Side-chain swaps in a minibinder against an archaeal phosphoglycerate mutase

The starting design was a helical minibinder of 63 residues with no reliably predicted position on its target, an archaeal 2,3-bisphosphoglycerate-dependent phosphoglycerate mutase. All structures and binding effects described here were computed, and confirming them would take experiments.

Target sequence: MAQLILMRHGQSMWNASERFTGWVDVPLTPHGIEQAIEAGKAFAEIDINEVHVSALSRARMTALIALAQRTDGRTPIIMHNDNPMEKMQTWSKPDPWPEEAIPVYVTTSLNERMYGDLQCQYKEDVKAEHGDDLFLTWRRSLNTPPPNGESLSMCAQRTIPYLKTNIIPSLKQGKNVLVAAHGNSLRSIIMSLQKLDTTEVIDLEVPTGTPILFDFDGTDFTRKH

Starting binder: SFKEFIELLAKNASGEDLDKVLISLSDEEFDAALNLFFVSMDEYGGNEEELAEAFQALYDLFS

Predicted complex (target, then binder):
């Protein structure tokens, strides 16, 4: 039986100020840091074997702060498997692997939806300039991206293959996995894991800083909390 | 309506048609529609009959 912990990053400064964030790197608020601390306490008893985070600072920080709450001596090491410099990929790995180390894999595949030209803009300014209909189209577009950005389906098209290629195989090996990412990317992951249950499909929420726990029996996922 | 979204999704309607319905939904309906869309992206290529039965059950629930 393996466990999967999914967590949307803690509150960021642009969550609080109603700006399109997407791929822009913005810091956690003090509340977002507290959310990460509390989440880390909530799953401190789980023996986490590996971690996957988006490339964005708020997701990395959330995972690292949460892992810092552990009292078992296990600490994270950020892996550099995707670094464009090949020597960084190979020379950064400890050999032999220390028992205390929890590998943290960073990937753009888990990034939030990229909002393109809308990034940094205040939502009210976009509404005022372009009107409510176009604003809603860009926010809710499954298949029509905002200018230079991603549609919701494009975000899932990078996130779901990463789940299937990099996360599920580790769970099948009996590893417990933590994932820290974003609202849209986690929603696509959760829906890929769950069998259809009409109530759960309709009512799923992905709040900031709240861990969602699944048990994996080798075939099926069961949501625990 | 959310019912219209279920119908369009079940028959592989174009993304343009899906988007038109999505902008008309309430916030709660949109969240449900997004969840259903992501289920269909993963499950759709696997078992079309099982997915069609699930869509019919959801359609009936919102009748």
């Amino acid at each position: 039986m393996a466990q999967l912990i999914l967590m949307r990053h803690g509150q960021s400064m642009w969550n609080a100020s109603e700006r399109f964030t997407g791929w822009v790197d913005v810091p956690l608020t003090p509340h977002g840091i507290e959310q990460a601390i509390e989440a880390g306490k909530a799953f401190a008893e789980i023996d986490i074997n590996e971690v996957h985070v988006s490339a964005l600072s708020r997701a990395r920080m959330t995972a690292l702060i949460a892992l810092a709450q552990r009292t078992d001596g296990r600490t994270p090491i950020i892996m550099h498997n995707d670094n464009p410099m090949e020597k960084m990929q190979t020379w950064s790995k400890p050999d032999p692997w220390p028992e205390e180390a929890i590998p943290v894999y960073v990937t753009t595949s888990l990034n939030e939806r990229m909002y393109g030209d809308l990034q940094c803009q205040y939502k009210e300014d976009v509404k005022a300039e372009h009107g409510d209909d176009l604003f809603l189209t860009w926010r809710r577009s499954l298949n029509t991206p905002p200018p230079n950005g991603e549609s919701l389906s494009m975000c899932a098209q990078r996130t779901i293959p990463y789940l299937k290629t990099n996360i599920i195989p580790s769970l099948k090996q009996g590893k417990n996995v933590l994932v820290a990412a974003h609202g849209n990317s986690l929603r696509s992951i959760i829906m890929s894991l769950q069998k259809l249950d009409t109530t759960e499909v309709i009512d799923l929420e992905v709040p900031t800083g709240t861990p969602i726990l699944f048990d994996f029996d080798g075939t099926d996922f069961t949501r625990k909390h | 309506s959310f019912k219209e979204f279920i119908e369009l999704l079940a028959k592989n309607a174009s993304g343009e048609d899906l988007d038109k319905v999505l902008i008309s939904l309430s916030d709660e309906e949109f969240d449900a529609a997004l969840n259903l869309f992501f289920v269909s992206m993963d499950e759709y290529g696997g078992n079309e009959e099982e997915l069609a039965e699930a869509f019919q059950a959801l359609y009936d629930l919102f009748s």

Each design was made by swapping binder residues in the current lead, the best design up to that point, which was initially the starting sequence.

1. D19T and F30W together decreased predicted affinity. The swaps removed a negative charge from helix 2 and enlarged an aromatic ring in helix 3. Neither this design nor the start could be placed reliably on the target, so contacts could not explain the loss. Both swaps were dropped.

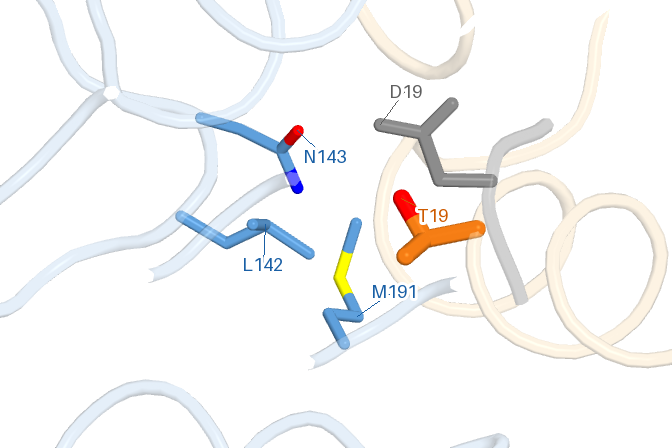
D19T near target L142, N143 and M191, with the old binder overlaid on the new pose (old side chain gray, new one orange, target residues blue). Here and below, any dashes link polar atoms that lie close in one sampled model; some don't hold up in repeat predictions, and the text doesn't count them.

2. L34M and F62Y left predicted affinity about the same. Unlike their predecessors, both new residues had identifiable contacts: M34 in helix 3 lay against target L152 and R187, and Y62 in helix 4 against target I202. This packing brought no evident advantage, and the start remained the current lead.

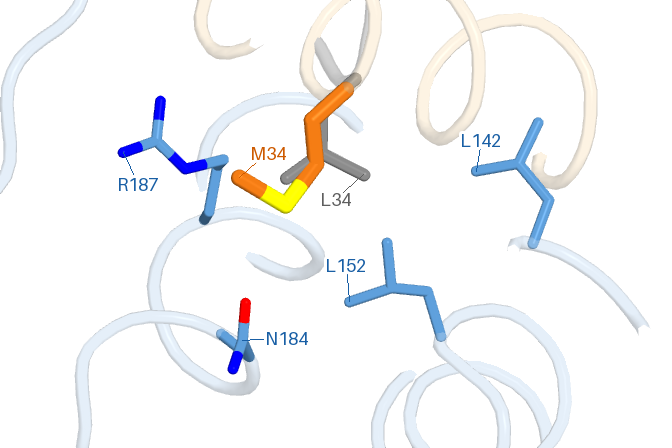
L34M with target L142, L152, N184 and R187.

3. With G15V, N35F and V39A, predicted affinity was essentially unchanged. Helix 2 gained a branched side chain, while helix 3 traded an amide for an aromatic ring and a valine for a smaller alanine. The binding position stayed uncertain, and none of the swaps was kept.

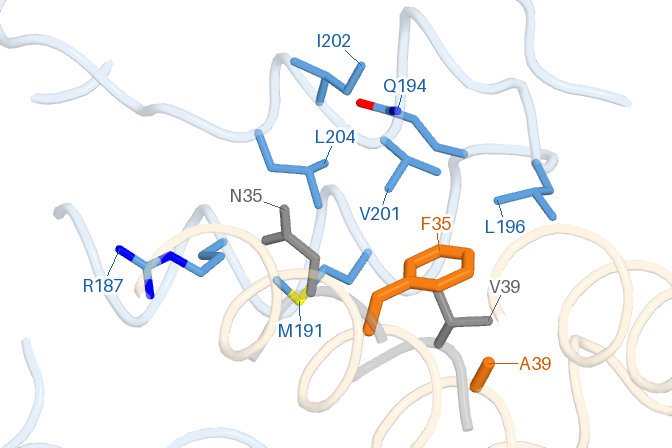
N35F and V39A among target residues including R187, M191, L196 and V201.

4. L25D lowered predicted affinity and was discarded. It put a carboxylate in place of a hydrophobic side chain in the loop between helices 2 and 3. Lost nonpolar packing was a possible cause, but there were no dependable contacts before or after to support that idea.

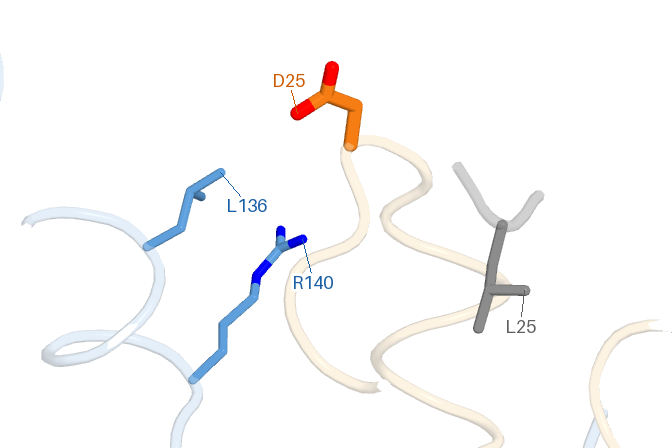
L25D near target L136 and R140, with the old binder overlaid on the new pose.

5. F37L, in helix 3, decreased predicted affinity. Leucine preserved hydrophobic character, which suggested that the size or flat shape of phenylalanine mattered here. Neither version had a settled position in which to check this, and F37 was retained.

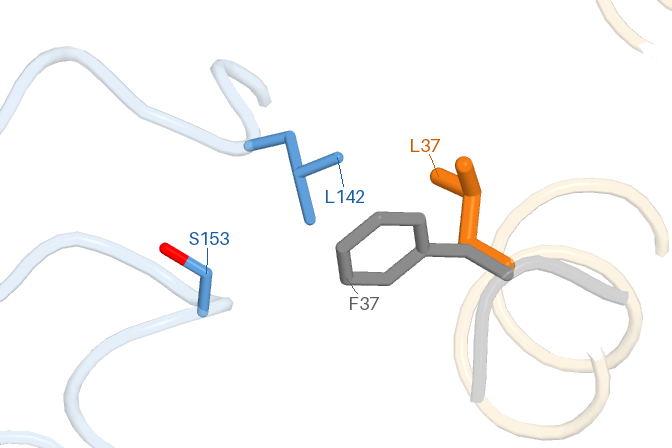
F37L beside target L142 and S153.

6. S1G increased predicted affinity and gave a new current lead. The N-terminal glycine made no consistent contact with the target, leaving the gain unexplained. The binder could now be placed, however, with helix 3 lying across a surface that included target L142, A156, M191 and I202.

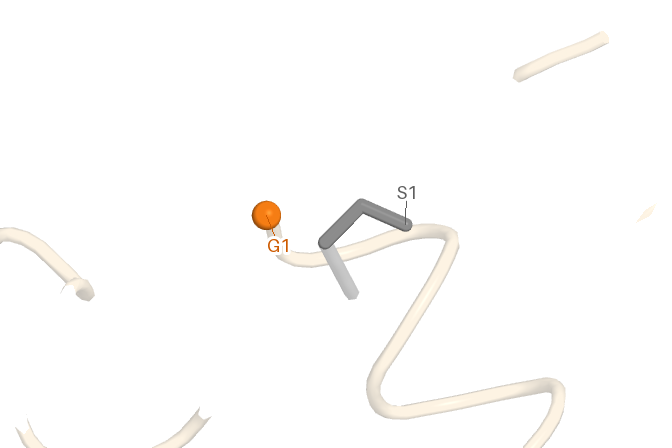
S1G, with no target residue close enough to be drawn.

7. F37I and M41I caused a large decrease in predicted affinity. In helix 3 of the current lead, F37 rested on target L142 and S153, and M41 on target S153 and A156. The new design lost its defined position and was dropped. Isoleucine, which branches close to the backbone, may have lacked the reach of the original residues, though the two effects were not separated.

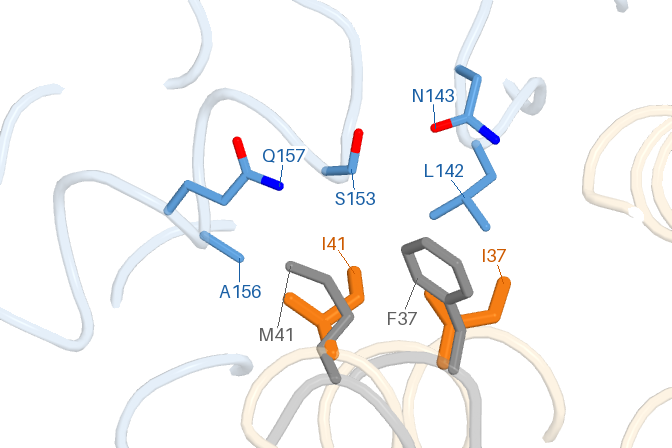
M41I and F37I with target L142, N143, S153, A156 and Q157.

8. After L25Y, A32V and F38W, predicted affinity fell sharply. Previously, the backbone of loop residue L25 had hydrogen-bonded to target R140. In helix 3, A32 had touched target I202, and F38 had nestled among target L152, A156, R187, S188 and M191. No reliable placement survived. Tryptophan may have crowded that site, but all three swaps added bulk and any could have contributed. None was kept.

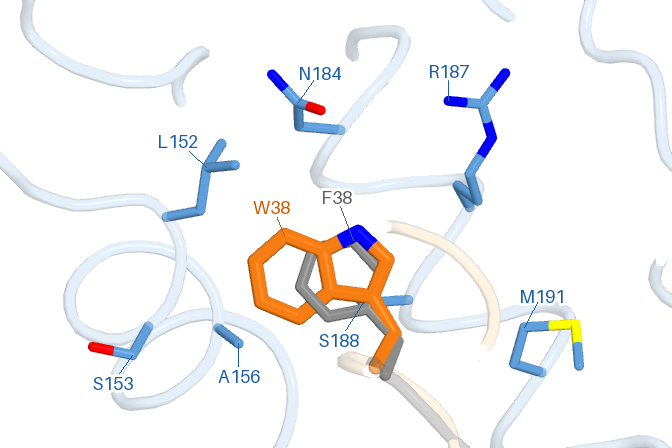
F38W among target residues including A156, R187, S188 and M191.

9. F5Y, L18A and A32V reduced predicted affinity. F5 in helix 1 had leaned on target L142, L18 in helix 2 had grazed target L142 and N143, and A32 had met target I202. Afterward the binder's position was uncertain. Altered packing at either hydrophobic patch was a plausible cause, and the current lead stood.

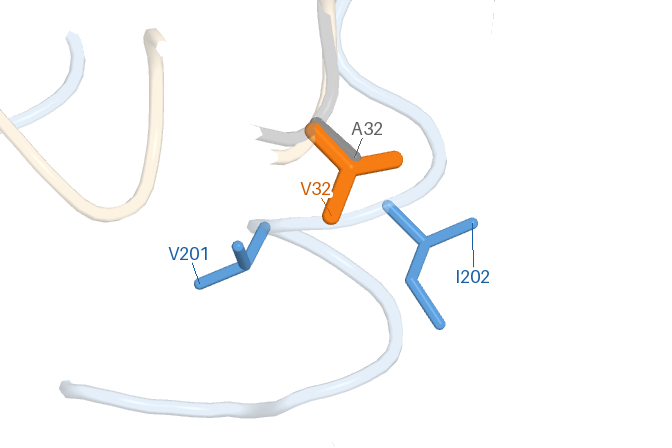
A32V beside target V201 and I202.

10. G15L and D42G raised predicted affinity, and both were carried forward. In helix 2, G15 had made no lasting contact, whereas L15 reached target L142 and N143. In helix 3, D42 had formed a salt bridge with target K164 and a hydrogen bond with target S192, while G42 only brushed S192. The binder also shifted: L18 and D19 settled against target L142, and D19 hydrogen-bonded to target S141. Binder F2, F5 and L22 lost contacts with target I202, L142 and R140, respectively. Better coverage of L142 by helix 2 may have outweighed the losses, but neither swap was tested alone.

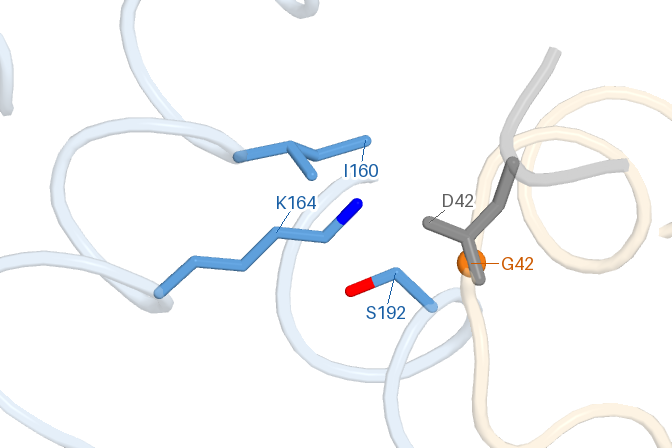
D42G with target I160, K164 and S192.

11. Combining F38Y, M41L and E43S in helix 3 increased predicted affinity, and this design became the current lead. Y38 kept the ring's contacts with target A156, R187, S188 and M191. L41 held on to target I160 but no longer reached A156, and binder Y44 lost its packing against target L193. Where E43 had lain against target K164, S43 hydrogen-bonded to the target backbone at S192 and Q194. A small polar residue plausibly suited this close approach, although the gain could be credited only to the three swaps together.

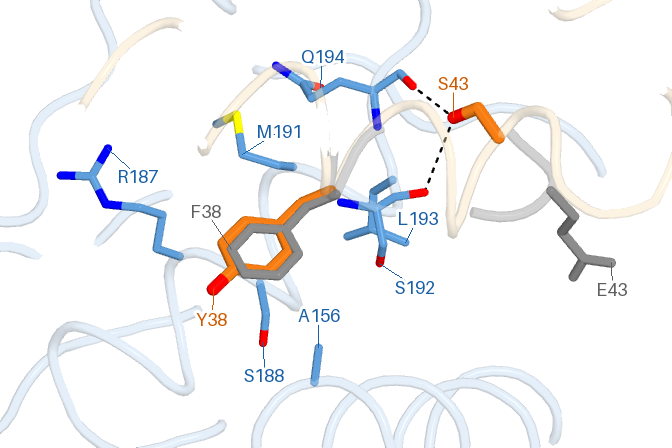
F38Y and E43S with target residues including A156, R187, M191, S192 and Q194.

12. F30D, A32M and N35M, all in helix 3, greatly decreased predicted affinity. F30 had rested against target R140 and A32 against target I202. N35 had touched target M191 and hydrogen-bonded to target R187 and the backbone of V201 and I202. The new design could not be placed reliably and was rejected. Methionine could not reproduce the amide's hydrogen bonds, but the lost ring or added bulk at position 32 might have mattered as much.

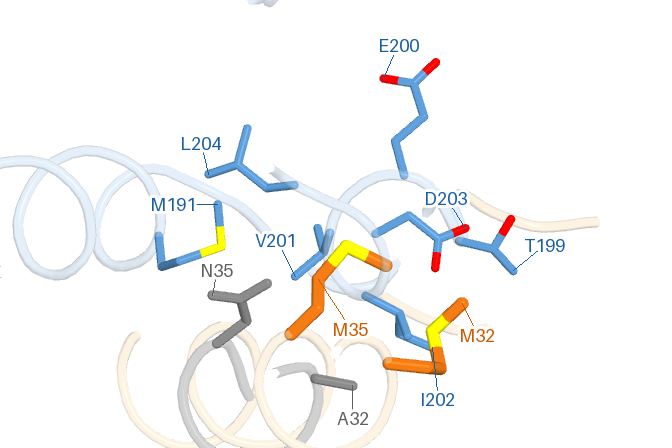
N35M and A32M near target residues including M191, V201 and I202, with the variant overlaid on the earlier pose.

13. With D19E and F55Q, predicted affinity dropped steeply. In helix 2, the longer E19 gave up the hydrogen bond to target S141, kept those to the backbone of target L142 and N143, and added bonds to target T144. In helix 4, Q55 lost the hydrophobic contact that F55 had made with target L196. Elsewhere, binder Y44 gained contacts with target K172, S192 and F216, while I23 lost packing against target R140 and S141, and L34 against target R187. The new contacts apparently failed to offset the lost ones, and neither swap was retained.

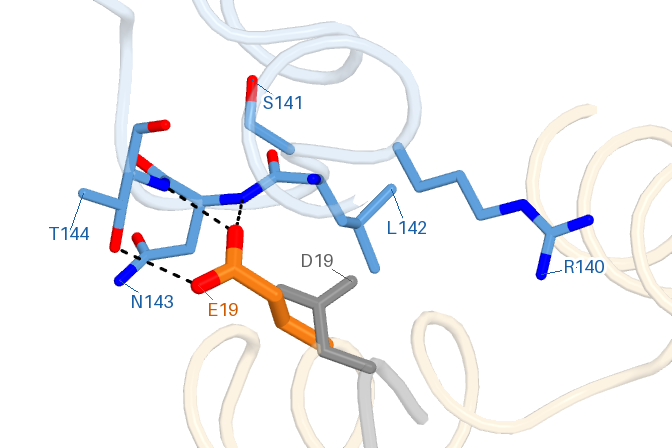
D19E along target R140, S141, L142, N143 and T144.

14. Y44E made no appreciable difference to predicted affinity. At the end of helix 3, Y44 had hydrogen-bonded to the backbone of target L196, whereas E44 found no regular partner. Binder G42 gained a backbone hydrogen bond to target K164 and E50 a salt bridge with target K195, while L34 and F55 parted from target R187 and L196, respectively. These changes may have cancelled out, and Y44 stayed.

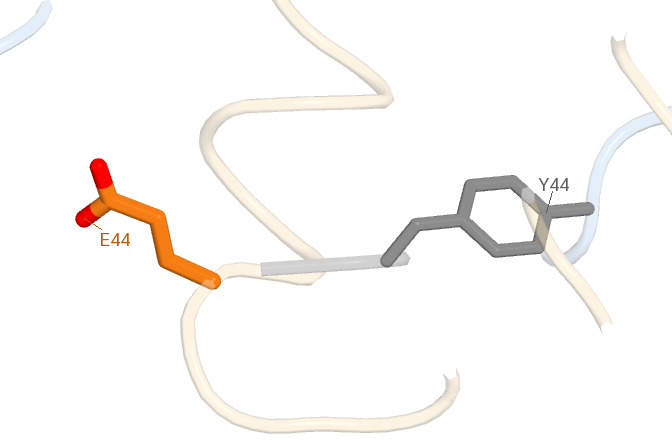
Y44E, with the old binder overlaid on the new pose and no target residue close enough to be drawn.

15. F30K produced a large decrease in predicted affinity and was discarded. The F30 ring in helix 3 had lain against target R140, and with lysine the binder no longer had a dependable position. Loss of that packing was a likely cause, perhaps compounded by repulsion between two positive charges.

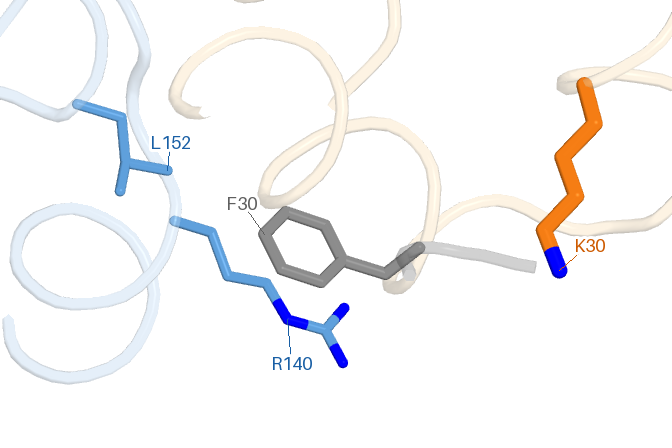
F30K near target R140 and L152, with the variant overlaid on the earlier pose.

16. G45D increased predicted affinity and was kept. G45, in the loop after helix 3, had made no persistent contact, but D45 formed a salt bridge with target K164. Nearby, the G42 backbone bonded to the same lysine, S43 bonded to the backbone of target M191, and Y44 met target K195. Binder L34 and F62 lost contacts with target R187 and I202, respectively. The charge pair probably helped secure this end of the helix.

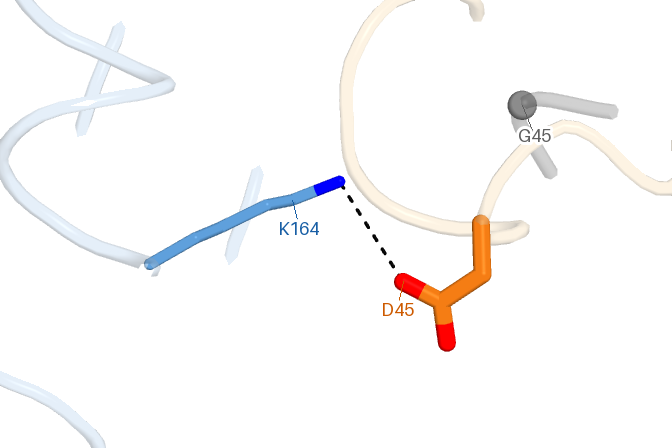
G45D with target K164.

Design 16 was the best overall, carrying S1G, G15L, F38Y, M41L, D42G, E43S and G45D. Its predicted affinity was far higher than that of the start, and its interface was modelled with confidence.

Final binder: GFKEFIELLAKNASLEDLDKVLISLSDEEFDAALNLFYVSLGSYDGNEEELAEAFQALYDLFS

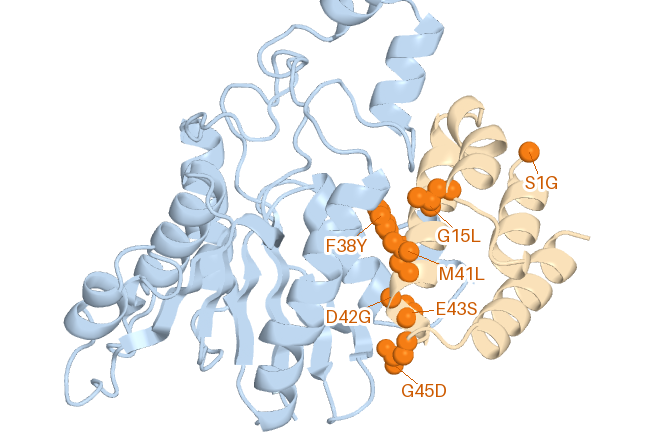
The final complex, with the target pale blue, the binder pale orange and side chains that differ from the start as orange spheres.

Overall, the predictions favored hydrophobic packing bordered by well-placed polar groups. Binder L15, L18, L22 and F37 gathered around target L142, while D19 hydrogen-bonded to the same loop. Target R140 received packing from I23 and F30 and a salt bridge from D27. An aromatic ring at binder position 38 sat among target A156, R187, S188 and M191, with the N35 amide bonding nearby, and nonpolar V39, F55 and L58 covered target L196. Around the end of helix 3, the favored combination was leucine at 41, glycine at 42, serine at 43 to meet the target backbone, and aspartate at 45 to pair with target K164.

Single swaps gave the clearest guidance: the predictions preferred D45, G1 despite its lack of steady contacts, phenylalanine over lysine at 30 and over leucine at 37, and leucine over aspartate at 25. Position 44 tolerated glutamate. With less certainty, because the swaps came in groups, the predictions argued against enlarging A32, placing tryptophan at 38, changing D19 or making F55 polar.